# Mutating a minibinder against a cupin domain

The target is a Cupin type-2 domain-containing protein.

Target sequence: MTELLSTQRTYDAESLVRFSNEKAIVTEIAITPHSSIAVWGVRPGQQVPAHTHPDGQDTWIMVRGELTYYLGDGQKKVISAGQIDVAEPLQVHGAINEGTEDAVFLSIYSAPTLKVIPATP

Starting minibinder: PNYEEIASFFEGDEEGLSLLKQAWEAYKEGDKETAKETLSKLFALDLNMSKQYEVMDFFAELN

Predicted structure:
Amino acid sequence: MTELLSTQRTYDAESLVRFSNEKAIVTEIAITPHSSIAVWGVRPGQQVPAHTHPDGQDTWIMVRGELTYYLGDGQKKVISAGQIDVAEPLQVHGAINEGTEDAVFLSIYSAPTLKVIPATP
Amino acid sequence: PNYEEIASFFEGDEEGLSLLKQAWEAYKEGDKETAKETLSKLFALDLNMSKQYEVMDFFAELN
């Protein structure tokens, strides 16, 4: 029985992204048998806390703005529009917006669902 | 966000809400070890993406 027949294949991340004055917001774009795709809206001062995933790769693609990315072990790097970061399973990742402008990034997780394990930056 | 806002994401999820409440009570009493153990159990549940990130952010903000 084929009940799920979504035909949408293209998405506009900038029209889907949402922001909050209180915290960074993740918005799911698509979930397939192979991946989970989401967009994050991160205002100045907000963060995605450091974490890992045990079972999949999490690829972050900066669309707009800049984020100070947590690499683990106290290491940090500024990522900006056009840059891509790839977190392998159990690699620490997260970010904080230390700038003055909104930041937008896509995340593509290599499975339809993910588990978050909090970590130290 | 406050506890009530985070708890509202768990409507209809009795197990998740129970664990969230236990973690929050332990945190308020300063029992960090119990809070961490309870959160590990909560994250072991089949939570959707939004719930997991909301819980992580809430407890990170409180430390």

All structures and binding outcomes here are computed predictions, not measurements.

## N48T

Is the N48T mutant of the binder worth pursuing?

Result: Yes, it is predicted to bind better than the starting design and becomes the incumbent, the best design so far and the base for subsequent mutations. Neither asparagine nor threonine at this loop position touches the target consistently, so the contacts do not explain the gain.

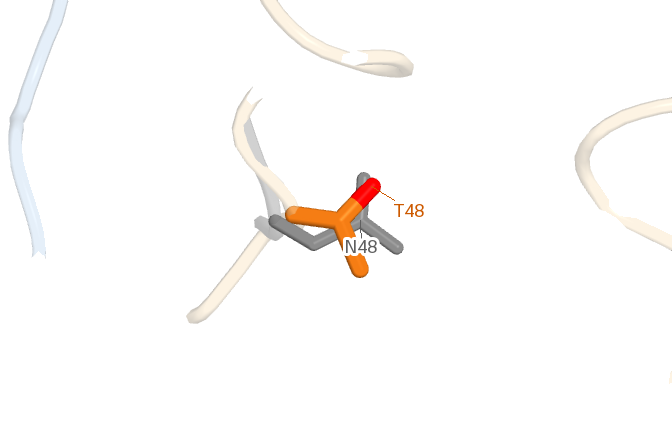
N48T, with the old side chain gray and the new one orange; target residues, blue in these close-ups, are too distant to appear here. Here and below, any dashes link polar atoms that lie close in one sampled model; the discussion ignores those that don't recur across predictions.

## L45R

Does L45R give the binder better affinity than the incumbent has?

Result: No, predicted affinity is poorer. In the binder's loop, L45 hydrogen-bonds through its backbone to target K115. The arginine mutant cannot be placed reliably on the target. A positive charge near that lysine may be unfavorable.

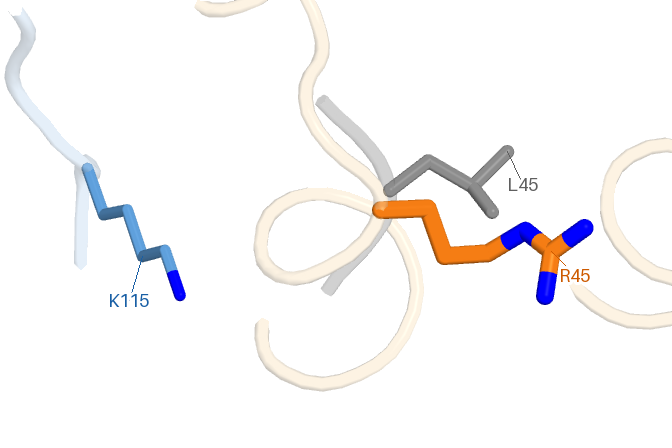
L45R beside target K115.

## M49R

How does M49R alter the interaction with the target?

Result: The predicted interaction is diminished. On binder helix 4, M49 rests against target L114. Arginine keeps that contact, reaches target A38 and hydrogen-bonds to target S36 and S107. The added bonds probably fail to repay the cost of burying a charge in a partly nonpolar site.

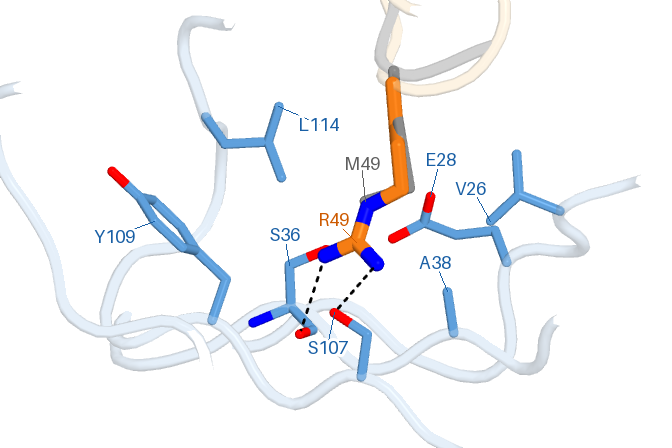
M49R among target residues including S36, A38, S107 and L114.

## L45V

Can the L45V mutant out-bind the incumbent?

Result: Yes, it is predicted to, and V45 is carried forward. Valine gives up the backbone hydrogen bond to target K115 and only grazes target L114. Although some neighboring contacts also go, binder F43 gains a backbone hydrogen bond with target V116, and binder D46 bonds to target T113. The smaller, branched residue may help the loop settle differently.

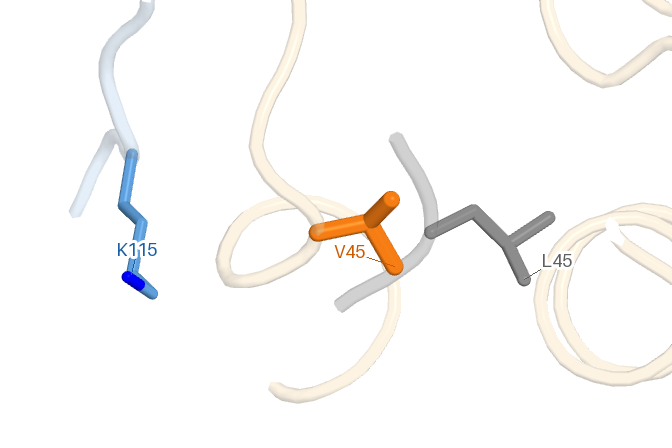
L45V beside target K115.

## D46T

Does D46T weaken binding?

Result: Yes, predicted binding is far weaker. In the binder's loop, D46 forms a salt bridge with target K115 and hydrogen-bonds to target T113 and the L114 backbone. Threonine merely leans on L114 and K115, suggesting that touch alone cannot replace the carboxylate's polar interactions.

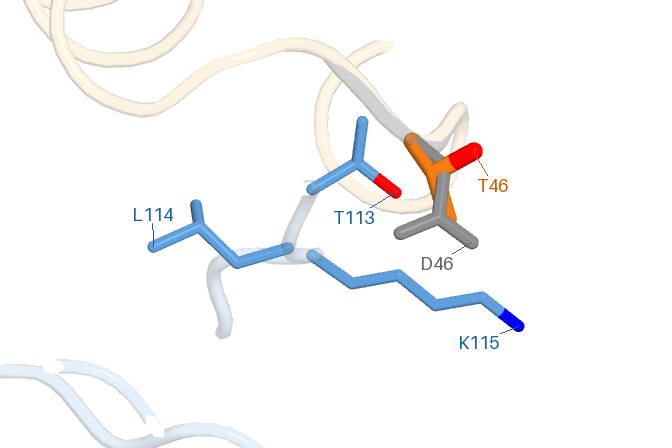
D46T with target T113, L114 and K115.

## D46G

What does D46G do to recognition of the target?

Result: Predicted recognition suffers badly. Glycine removes the side chain that pairs with target K115, and no dependable binding arrangement emerges. Extra loop flexibility may contribute, but lost charge is a plausible cause shared with the threonine mutant.

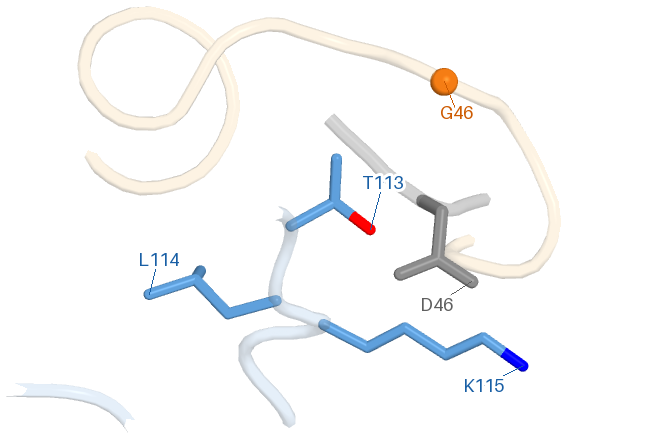
D46G with target T113, L114 and K115.

## S50N

Is the S50N mutant worth pursuing for binding?

Result: No, it is predicted to bind far worse. On binder helix 4, S50 hydrogen-bonds to target E28 through both backbone and hydroxyl. Asparagine touches target V26 instead, while binder T48 loses its bond to E28 and binder D57 its salt bridge to target K23. The longer amide seems unable to fit where serine holds the glutamate.

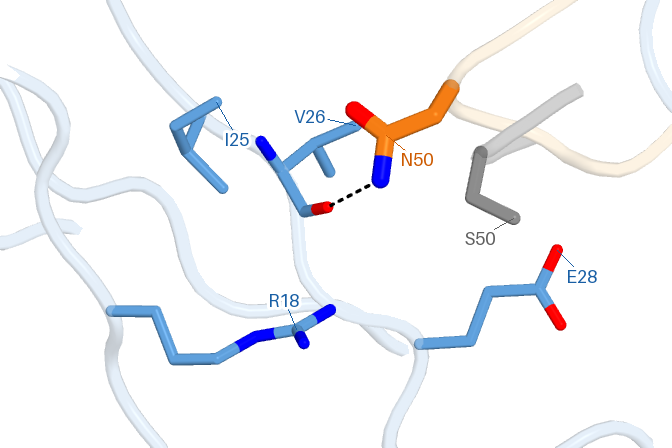
S50N with target R18, I25, V26 and E28.

## M49V

Does M49V improve on the incumbent's affinity?

Result: No, computed affinity is poorer. In the incumbent, M49 reaches across target V26, S36, A38, S107 and L114. Valine touches target V26, E28 and L114 but misses the rest. Together with the arginine mutant, this suggests the site prefers a side chain that is both long and nonpolar.

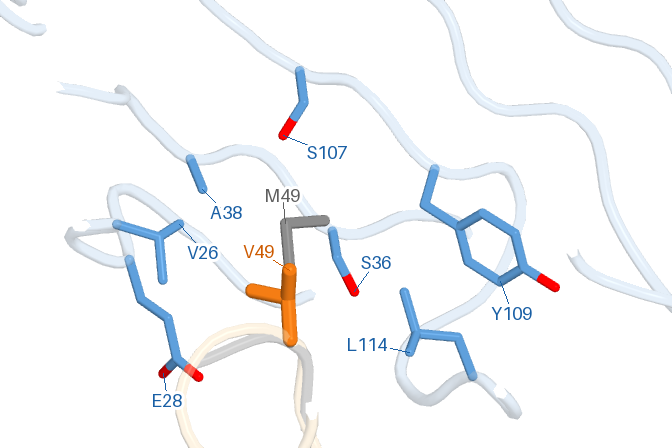
M49V among target residues including V26, E28, S36, A38, S107 and L114.

## K51L

How does K51L change the interaction between binder and target?

Result: The modelled interaction is greatly diminished. K51, on binder helix 4, only brushes target E28, yet the leucine mutant finds no convincing position on the target. The contacts do not explain so large a drop, though longer-range attraction between lysine and glutamate could matter.

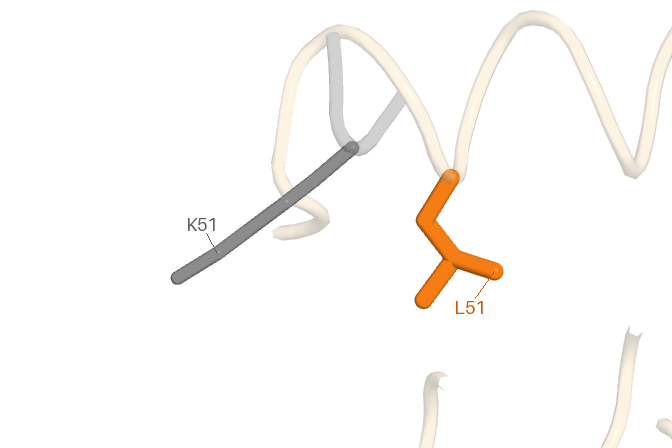
K51L, with no target residue near enough to be drawn.

## T48E

Can the T48E mutant out-bind the incumbent?

Result: No, it is predicted to fall far short. In the incumbent's loop, T48 now hydrogen-bonds to target E28 and sits against target I31. With glutamate, the binder's placement becomes uncertain, plausibly because a small hydrogen-bond donor gives way to a charge that repels E28.

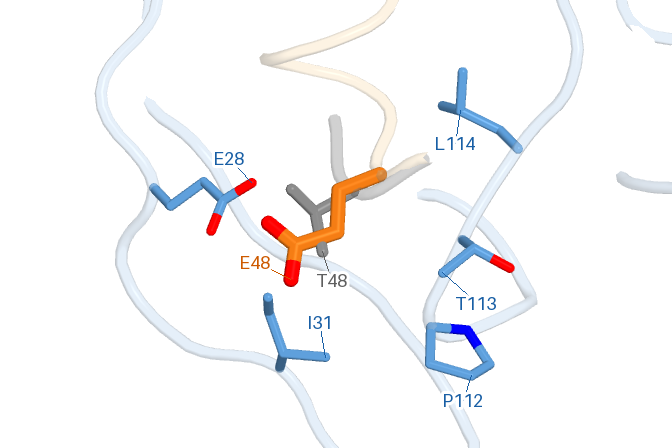
T48E laid onto the incumbent's pose, near target residues including E28 and I31.

## T48N

Does T48N, a return to the starting residue, weaken binding?

Result: Yes, predicted binding drops sharply, and the complex has no reliable arrangement. Asparagine can donate hydrogen bonds, but probably cannot match the way threonine offers a hydroxyl to target E28 and a methyl group to target I31. This agrees with the earlier preference for threonine.

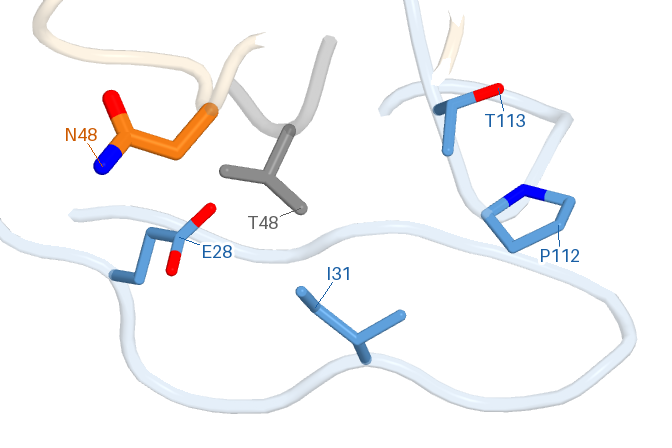
T48N with target E28, I31, P112 and T113.

## D57Q

How does D57Q affect recognition of the target?

Result: Recognition is expected to suffer greatly. On binder helix 4, D57 forms a salt bridge with target K23. Glutamine trades it for hydrogen bonds to the target backbone at A24 and Q47, plus contact with target P49. Distant contacts shift too, with binder F43 losing its bond to target V116. The charge pair may help keep the whole binder aligned.

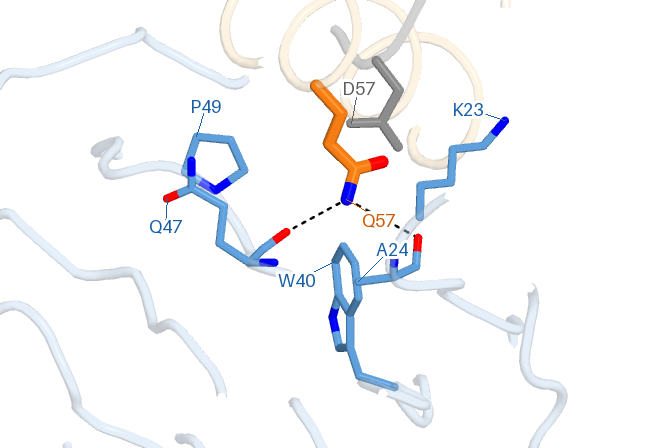
D57Q with target K23, A24, W40, Q47 and P49.

## F43L

Is the F43L mutant worth pursuing?

Result: Yes, it is predicted to bind better and becomes the incumbent. On binder helix 3, leucine preserves phenylalanine's backbone hydrogen bond with target V116 and its contact with target P118, and also nestles against V116. A flexible aliphatic side chain may fit this nonpolar patch better than a flat ring.

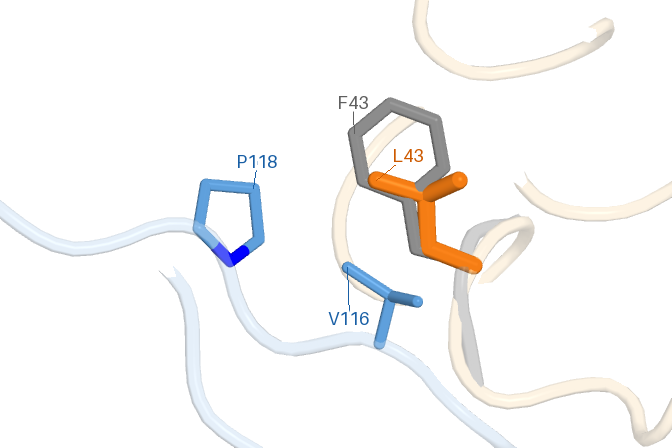
F43L with target V116 and P118.

## L43V

Does L43V give better affinity than the new incumbent has?

Result: No, predicted affinity is far poorer. Valine still touches target V116 but loses the backbone bond to it and the contact with target P118. Binder D46 and M49 shed contacts as well. Valine appears too short for a patch that both leucine and phenylalanine can reach.

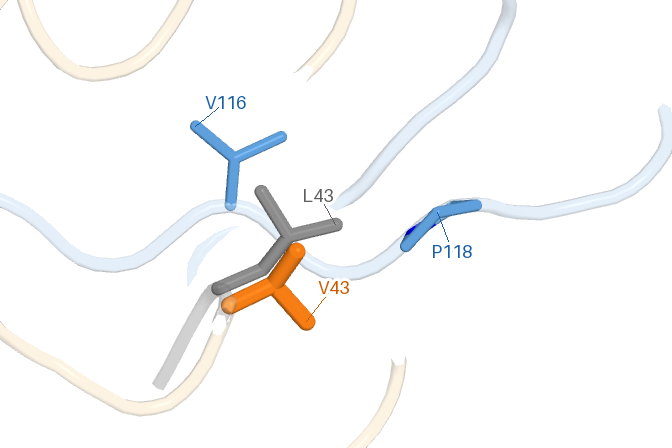
L43V with target V116 and P118.

## Q52L

How does Q52L alter the interaction with the target?

Result: The computed interaction is much diminished. On binder helix 4, Q52 lies against target L114 and V116 and hydrogen-bonds to the L114 backbone. Leucine's side chain cannot make that bond, and the mutant's binding geometry is unresolved. Even among nonpolar side chains, the target backbone seems to need a polar partner.

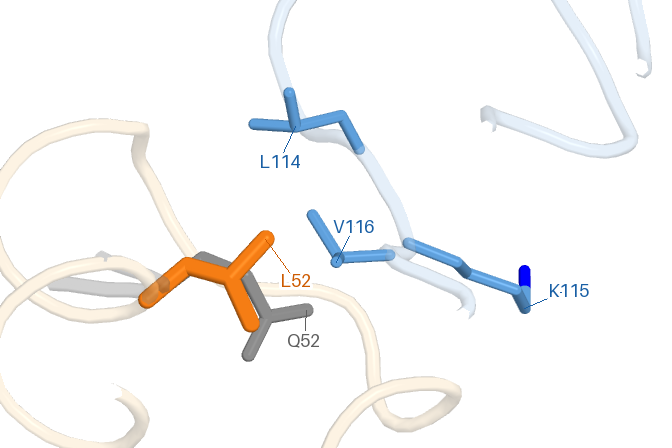
Q52L with target L114, K115 and V116.

## Y53S

Can the Y53S mutant out-bind the incumbent?

Result: Yes, by a large predicted margin, and S53 is kept. On binder helix 4, Y53 touches target V26, W40 and H51 and hydrogen-bonds to target H51 and H53. Serine retains only the W40 contact, and binder D46 lets go of target T113, but binder M56 and F59 now reach target P118. Removing the bulky ring may let the helix seat better.

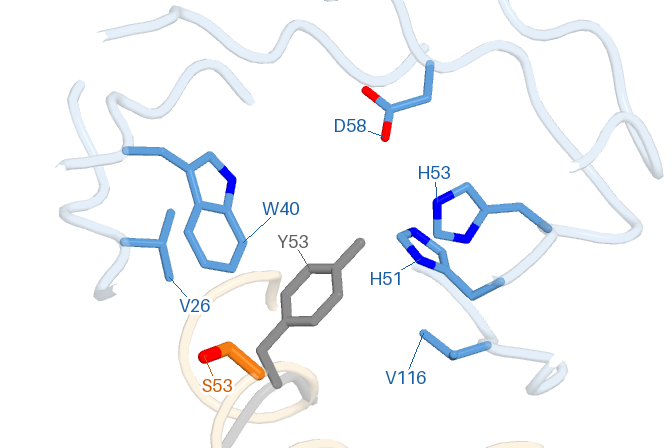
Y53S among target residues including V26, W40, H51 and H53.

## F43L+L45V+N48T+Y53S

The best design overall carries these four mutations. It is predicted to bind far better than the start, with a confidently modelled interface.

Final sequence: PNYEEIASFFEGDEEGLSLLKQAWEAYKEGDKETAKETLSKLLAVDLTMSKQSEVMDFFAELN

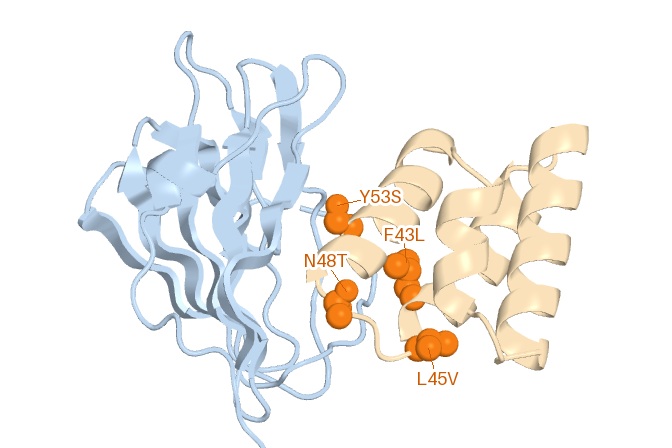
The final complex, with the target pale blue, the binder pale orange and the side chains of F43L+L45V+N48T+Y53S as orange spheres.

## What this target wants

The predictions favor a binder that grips the target's loop from L114 to P118. Binder L43 and L47 pair with its backbone, Q52 offers it an amide, and M56 and F59 cover P118. Leucine suits binder position 43 better than phenylalanine or valine, while valine does best of the residues tried at 45.

On the target's strands, they favor small hydroxyl residues at binder positions 48 and 50 to hold target E28, with a long, nonpolar methionine between them. Acidic binder residues meet the target's lysines: D46 pairs with K115, and E54 and D57 with K23. At binder position 53, beside target W40, small serine is strongly preferred to tyrosine despite touching less of the target.

In the binder, the predictions argue against arginine at 45 or 49, glutamate at 48, asparagine at 48 or 50, removing the charge at 46 or 57, and replacing K51 or Q52 with leucine.